Design review of a nanobody against a bacterial clan AA aspartic protease

The target was a bacterial clan AA aspartic protease, or possibly one domain of it. Its site consisted mainly of β-strands and adjoining loops, where hydrophobic side chains lay beside polar and charged ones.

Target sequence: MMMGSVNSRREAIIQFVVLGENHQRQAIKAVIDTGYTGFLTLPSAIITKLGLTWYMQEEGILGDGSLCMFNVFEATVIWDGQIKSIEINESETDPLVGMGLLDGYELNIQGFAGGLVTIKPLS

Starting nanobody (VHH): EVQLVESGGGLVQPGRSLTLSCAASGFISSDTLVGWYRQAPGKQRELVAAITSVSIGYADSVKGRFTISRDNAKNSIYLQMNSLRPEDTALYYCAAFSLYIEGEDYWGQGTQVTVSS

Predicted starting complex, target first:
Amino acid sequence: MMMGSVNSRREAIIQFVVLGENHQRQAIKAVIDTGYTGFLTLPSAIITKLGLTWYMQEEGILGDGSLCMFNVFEATVIWDGQIKSIEINESETDPLVGMGLLDGYELNIQGFAGGLVTIKPLS
Amino acid sequence: EVQLVESGGGLVQPGRSLTLSCAASGFISSDTLVGWYRQAPGKQRELVAAITSVSIGYADSVKGRFTISRDNAKNSIYLQMNSLRPEDTALYYCAAFSLYIEGEDYWGQGTQVTVSS
């Protein structure tokens, strides 16, 4: 089970470690975004710092409905007792955790500043 | 500066258990990832277990069989390895990596684990 909290901006925040190449590593605070179907977004500066390996480009749809090509990288995360390899979408927003990392989990959010966030395995 | 010294490796039969120990000779802060890596001949070094202030994680190949723990009073890190398999044969390294500071990586010299009949 993972735990986080709702911040003063009403964002559900979770923290975890991302591992890159040559034993690079960083603790990441990410906003949980159930509207994002991927795993994790990271800005270019963090991707470069971690030395992440470029994997491919992927087509996505922006908020205005237009198509855009996104760079995809590969990284390892420490997630709920598991060291797992995931795809990283490059984005200059704050890091986002999407439904890809929540697959198989129950998400509970107490919807107020300082409220508890829990991510509990369904099995 | 931190020095890491592993012990507890050896030759064991499949299905048996070993406990690896890693003694640290310096202070390891709460902002540190402490982990066990392993490297089999001809393969890349892989992380098998890690412990941080916010999480503990295991590689799929060892989850349910290996347990990482940390004893702050003894400044030591342990890897309990149960139900050992031939594919667990490797040189095992203790590591301590700062999560927020570039370049402060500490490695042990490694301890050999060989699982064979």

Numbering is sequential along each chain and follows no antibody scheme. Every structure and every effect on binding described here was computed, not measured.

At the start, the binder's CDR2 lay against target Q15, V17 and I78 and made backbone hydrogen bonds with target G81 and I83. CDR3 gathered around target R25 and also reached target V17, H23 and A27, while the framework met target H23, Q82 and I83. Each mutant was made from and compared with the best design so far, called the reference.

1. With L99E and D105Y in CDR3, predicted affinity fell. Binder L99 had rested against target V17 and R25, and binder D105 had formed a salt bridge with that arginine. The mutant could not be placed reliably. Losing either the hydrophobic contact or the charge pair could have been responsible, and the starting design remained the reference.

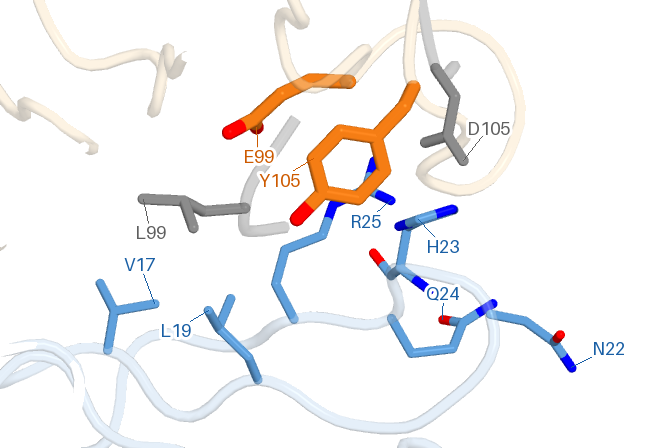
L99E and D105Y laid onto the earlier pose near target V17, L19, H23 and R25, with old side chains gray, new ones orange and target residues blue. Only one of the repeated predictions is pictured each time, with dashes for its possible hydrogen bonds; some don't hold up in repeat predictions, and the text doesn't count them.

2. With S98P in CDR3, the binder was expected to bind about as well as the reference. Proline preserved the backbone hydrogen bond that serine had made to target R25, suggesting that the serine hydroxyl contributed little. The replacement was not kept.

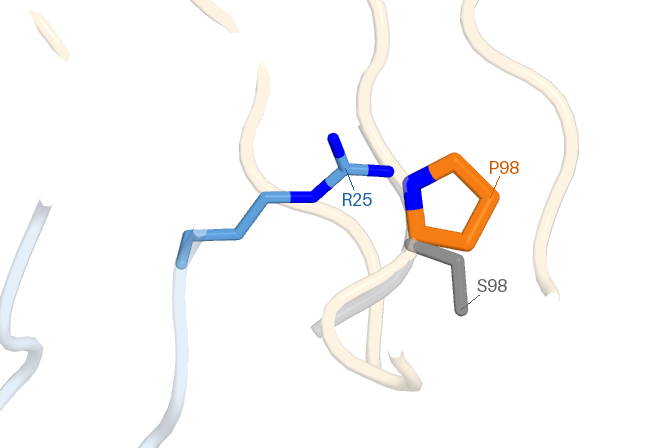
S98P beside target R25.

3. After V34L in CDR1, computed affinity increased. Neither side chain had a persistent contact with the target, and binder T52 lost its packing against target V17, so the contacts did not explain the gain. The larger leucine may have altered packing within the nanobody. This mutant became the reference.

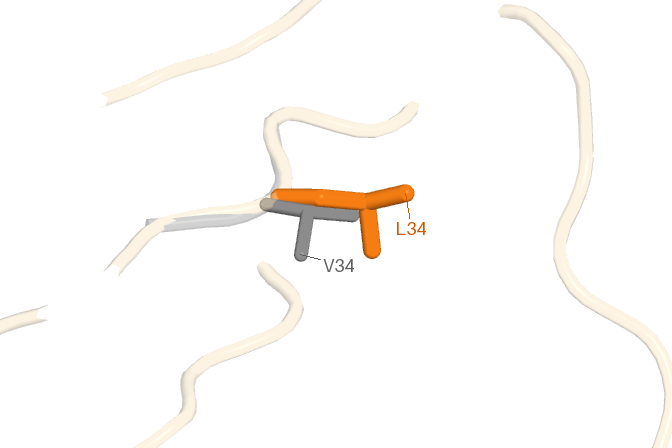
V34L, with no target residue close enough to be drawn.

4. Against the reference, the CDR3 mutant carrying S98G and Y100T roughly tied on predicted affinity. The pose shifted, and the backbone hydrogen bond from binder position 98 moved from target R25 to K29. Binder Y100 had no lasting contact in this reference, while threonine grazed target N7 and K29. Neither replacement was kept.

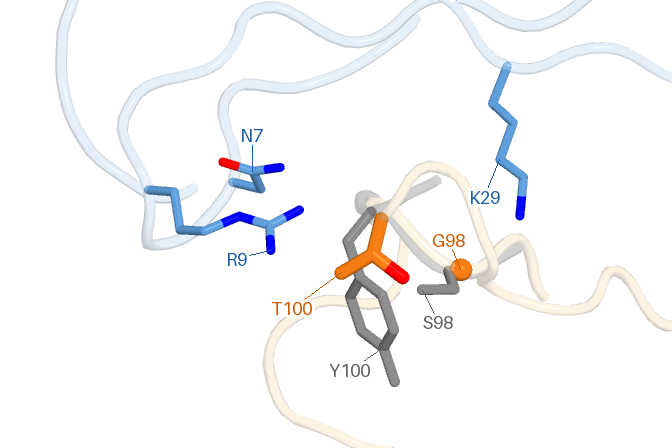
S98G and Y100T near target N7, R9 and K29, with the old binder laid onto the new pose.

5. Modelled binding after S98G alone was about the same. Glycine retained the backbone hydrogen bond to target R25, as proline had, which fit a position working through its main chain. The shift in the previous mutant therefore seemed to require Y100T. The reference was unchanged.

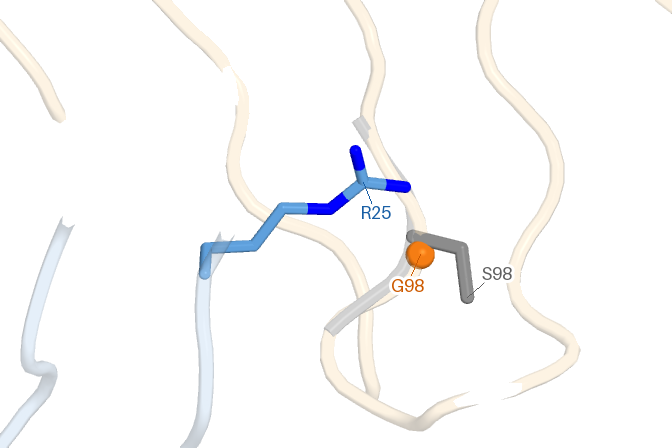
S98G beside target R25.

6. When the binder carried S55L in CDR2, its predicted affinity fell sharply. Serine had only brushed target I78, and the leucine mutant had no dependable pose. Although that neighbor was hydrophobic, a bulky, branched side chain may have fitted poorly against the target's strands. Serine stayed.

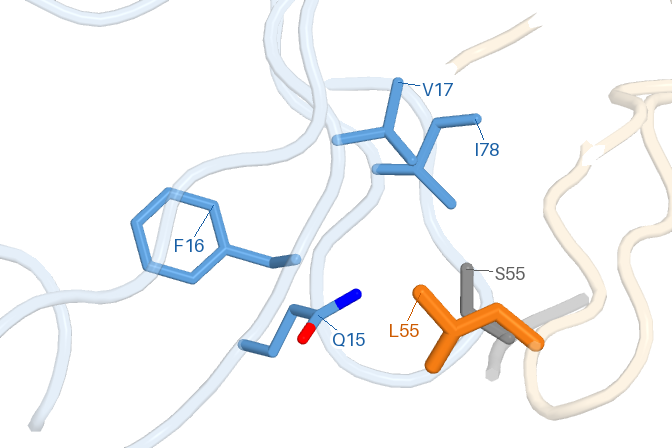
S55L near target Q15, F16, V17 and I78.

7. With Y58L and A59L in CDR2, the binder was expected to bind far worse. Binder Y58 had paired its backbone with those of target G81 and I83, and binder A59 had lightly touched target I83. No reliable pose emerged. The new side chains may have disturbed this strand-like pairing, but their effects could not be separated. Both were dropped.

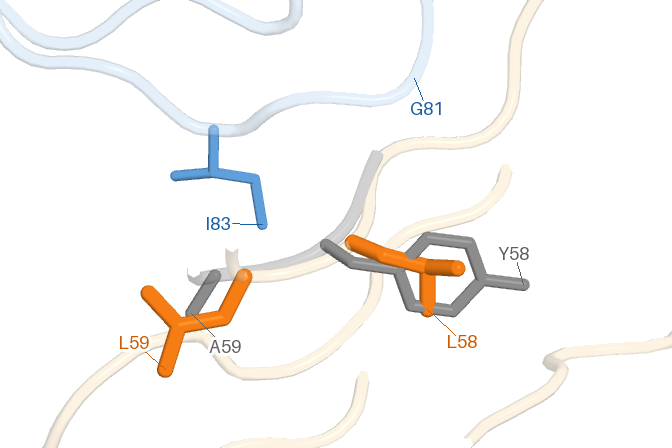
Y58L and A59L beside target G81 and I83.

8. Following V54I in CDR2, computed affinity increased. Valine had just reached target Q15, whereas isoleucine settled against both Q15 and F16. The extra carbon probably closed a small gap while preserving the β-branched shape. V54I joined V34L in the reference.

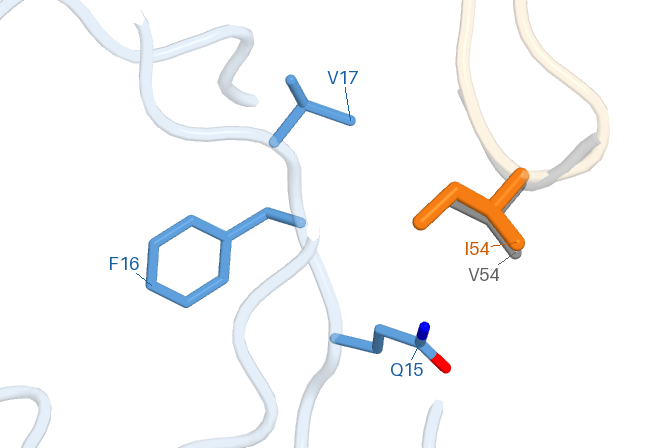
V54I near target Q15, F16 and V17.

9. Against the reference, the CDR2 mutant S55E came out about level on predicted affinity. Serine had skimmed target V17 and I78, while glutamate lay against target F16 and I78 and hydrogen-bonded to the backbone of target V17. However, binder I54 lost its contact with target F16, and binder I56 its backbone bond with target G81. Gains and losses apparently cancelled, and the reference stood.

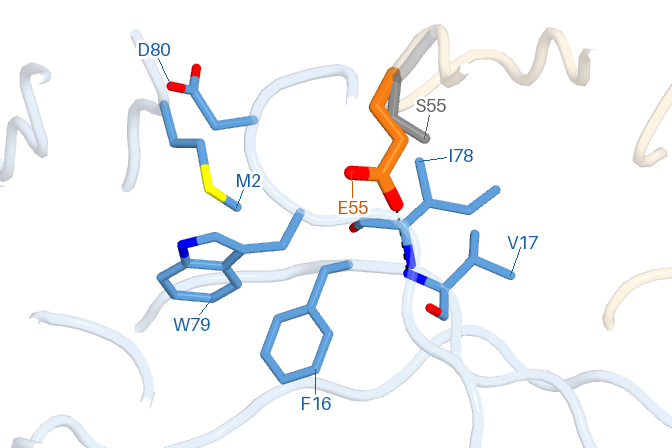
S55E near target F16, V17, I78 and W79.

10. Modelled binding after A50V in CDR2 was weaker. Alanine had made glancing contact with target I78 and I83, and valine pressed more fully against both. Closer hydrophobic contact did not help, perhaps because the branched side chain crowded a space suited to a methyl group. Alanine was retained.

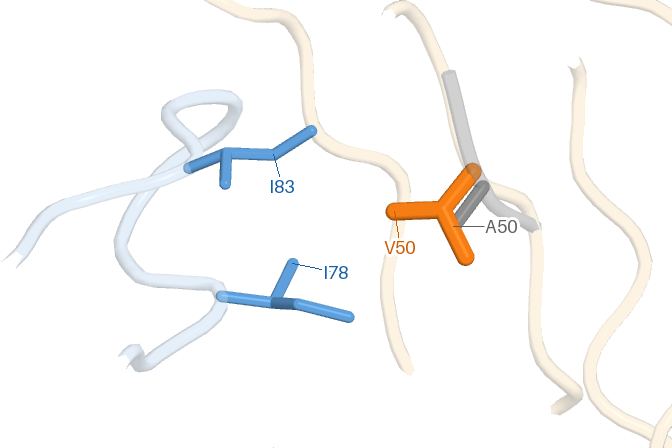
A50V beside target I78 and I83.

11. When the binder carried L99I in CDR3, its predicted affinity fell. Leucine's packing against target V17 and R25 gave way to a main-chain hydrogen bond with target Q26. Since the two side chains are the same size, shape was the likely cause, with isoleucine branching too near the backbone to cover the same surface. Leucine stayed.

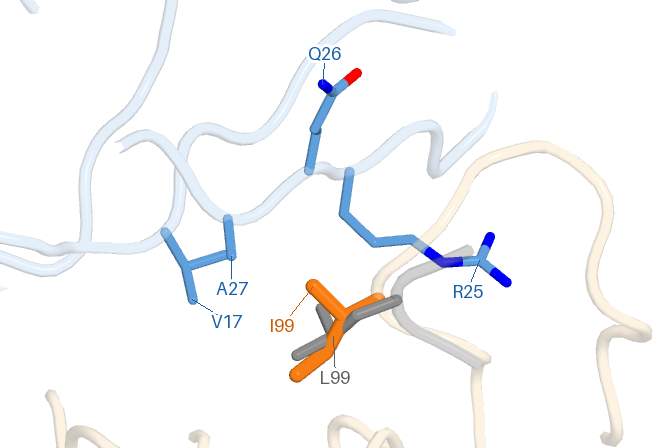
L99I near target V17, R25, Q26 and A27.

12. With D105Y alone in CDR3, the binder was expected to bind far worse. Aspartate had formed a salt bridge with target R25, and the tyrosine mutant could not be positioned with confidence. This isolated one replacement from the first mutant, though on a later reference, and suggested that a large neutral ring could not stand in for the negative charge. It was discarded.

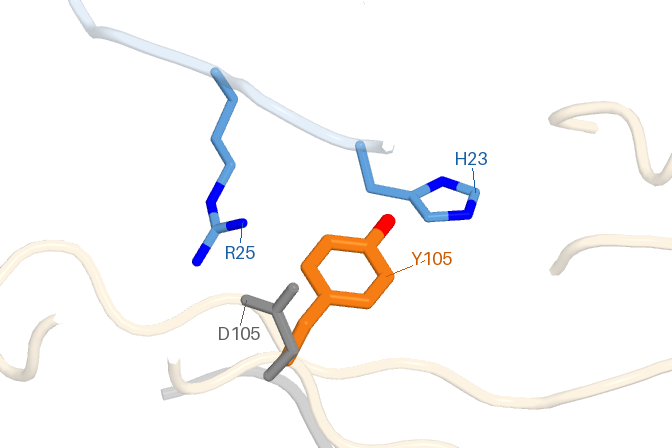
D105Y laid onto the earlier pose beside target H23 and R25.

13. After S55E in CDR2 together with F97L in CDR3, computed affinity increased. Glutamate made the same contacts, with the same neighboring losses, as in mutant 9. Binder F97 had lain against target H23 and R25, and leucine kept only R25, while binder framework residues R45 and L47 gained packing against target H23 and L19, respectively. Because S55E alone had tied, F97L seemed to supply the difference, possibly by letting the framework approach, though it may have needed the glutamate. Both were carried forward.

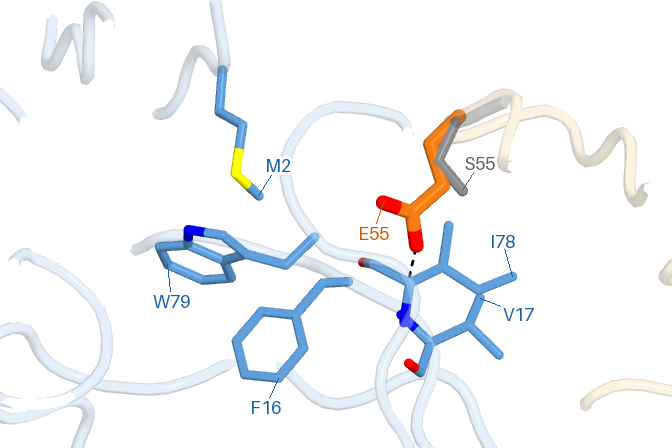
S55E near target M2, F16, V17, I78 and W79.

14. Against the reference, the CDR3 mutant carrying I101V and D105E won on predicted affinity. Binder I101 had made no consistent contact, whereas valine grazed target R25. Glutamate preserved the salt bridge to that arginine, and binder E104 regained a backbone hydrogen bond to it, although binder L47 left target L19. The longer acid may have let the loop sit better around the arginine, but neither replacement was tried alone. Both entered the reference.

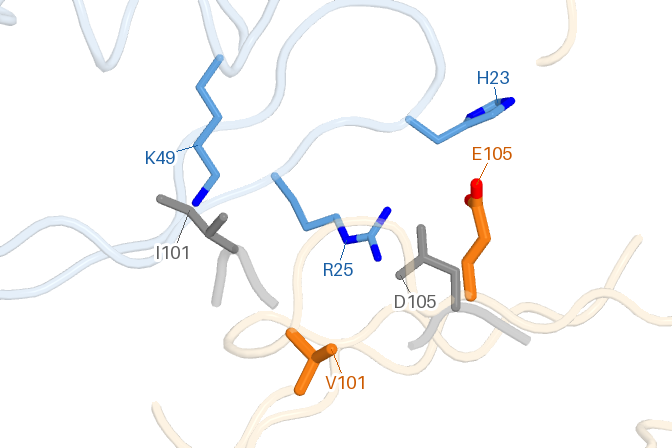
I101V and D105E near target H23, R25 and K49.

15. Modelled binding after L33W in CDR1 was much weaker. Leucine had sat at the edge of target V17, L19 and I78, and tryptophan packed against them. Binder D60 also gained a hydrogen bond to target Q82, and binder Y100 a contact with target A27. These additions did not explain the loss, although the large ring may have overfilled the space. Leucine was retained.

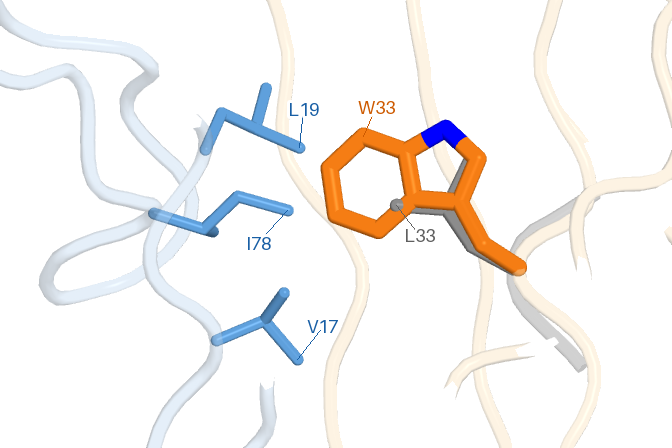
L33W beside target V17, L19 and I78.

16. When the binder carried E55T in CDR2 and S98F in CDR3, its predicted affinity fell steeply. Threonine still met target I78 but lost target F16 and the bond to the V17 backbone. Phenylalanine kept the backbone bond to target R25. Binder I54 gained packing with target F16 and V17, and binder D60 bonded to target Q82. Threonine's shape or phenylalanine's bulk could have been at fault, and neither was kept.

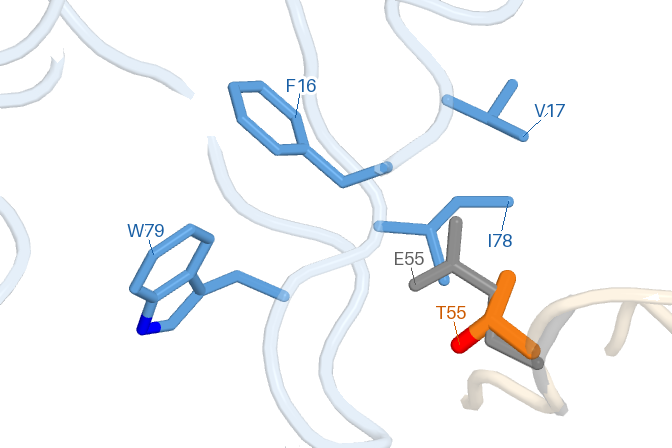
E55T near target F16, V17, I78 and W79.

17. With I54K in CDR2, the binder was expected to bind far worse. Isoleucine had rested against target Q15, which lysine scarcely reached, and neighboring binder E55 lost its packing with target F16. A flexible, charged side chain was probably a poor substitute for compact hydrophobic packing. Isoleucine stayed.

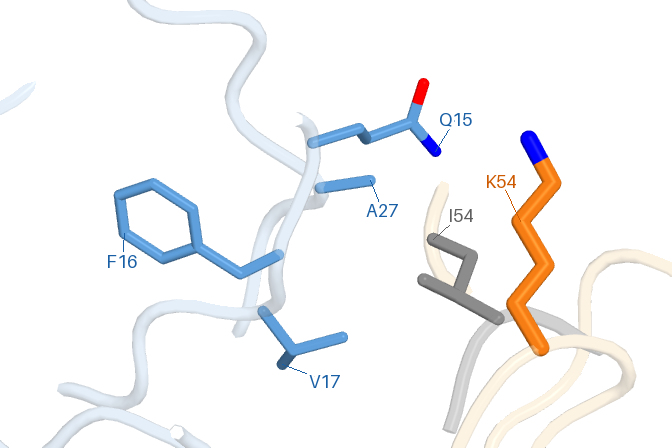
I54K near target Q15, F16, V17 and A27.

18. Following L97G in CDR3, computed affinity stayed about level. Leucine's packing against target R25 dwindled to a light touch. Meanwhile, binder L99 gained a main-chain bond with target A27, and binder Y100 hydrogen-bonded to target Q15 and leaned on target A27. A more flexible loop may have made up for the missing side chain. The reference was unchanged.

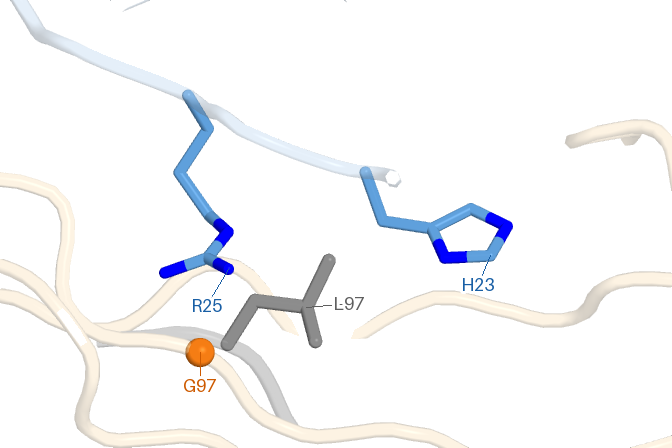
L97G beside target H23 and R25.

19. Against the reference, the L97D mutant lost on predicted affinity. Aspartate exchanged leucine's packing for a salt bridge with target R25, which also gained contacts with binder L33 and Y37. However, the arginine lost its salt bridge with binder E105 and its bonds to the backbones of binder S98 and E104. The new acid seemed to draw it out of a better arrangement, and leucine was retained.

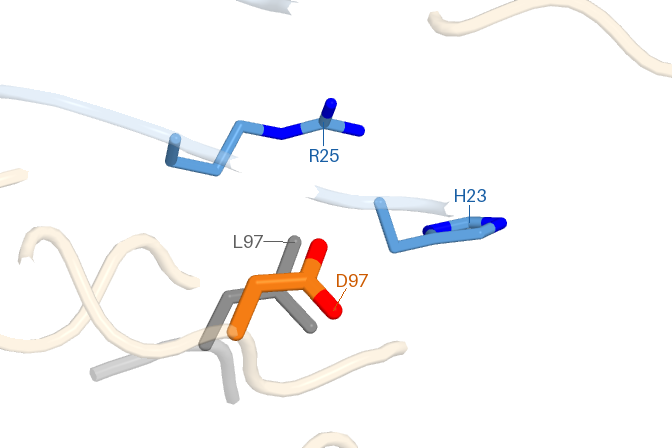
L97D beside target H23 and R25.

The best design overall was mutant 14, which carried V34L, V54I, S55E, F97L, I101V and D105E. It was predicted to bind far better than the starting nanobody, with moderate confidence in its modelled interface.

Final sequence: EVQLVESGGGLVQPGRSLTLSCAASGFISSDTLLGWYRQAPGKQRELVAAITSIEIGYADSVKGRFTISRDNAKNSIYLQMNSLRPEDTALYYCAALSLYVEGEEYWGQGTQVTVSS

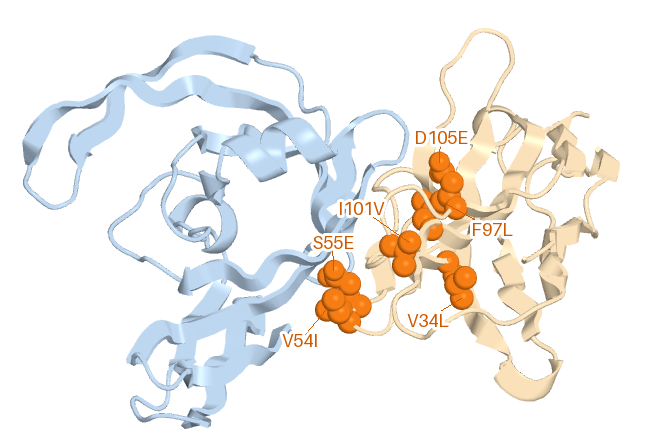
The whole final complex, with the target pale blue, the binder pale orange and side chains that differ from the start as orange spheres.

The predictions favored a CDR3 organized around target R25, with an acid at binder position 105, leucine at 99 and backbone hydrogen bonds from 98 and 104. Glutamate at 105 did best, in company with valine at 101. Binder position 98 tolerated proline or glycine, and 97 did about equally well with leucine or glycine. In the final model, binder Y37 and W107 also met target H23, and binder E102 reached target K49.

Along the target's strands, the favored binder paired its Y58 backbone with target G81 and I83, supported by binder L47 against target I83. It placed isoleucine at 54 against target Q15 and kept alanine at 50. Glutamate at binder position 55 reached target F16, I78 and the V17 backbone, but brought a predicted gain only alongside F97L. Leucine at binder position 34 helped without a lasting target contact.

The predictions argued against extra bulk at binder positions 33 and 50, lysine at 54, leucine at 55, a competing acid at 97, isoleucine at 99 and tyrosine at 105. They also disfavored Y58L with A59L, and E55T with S98F. Added contacts were a poor guide on this target, where side-chain fit and an intact network around target R25 appeared to matter more.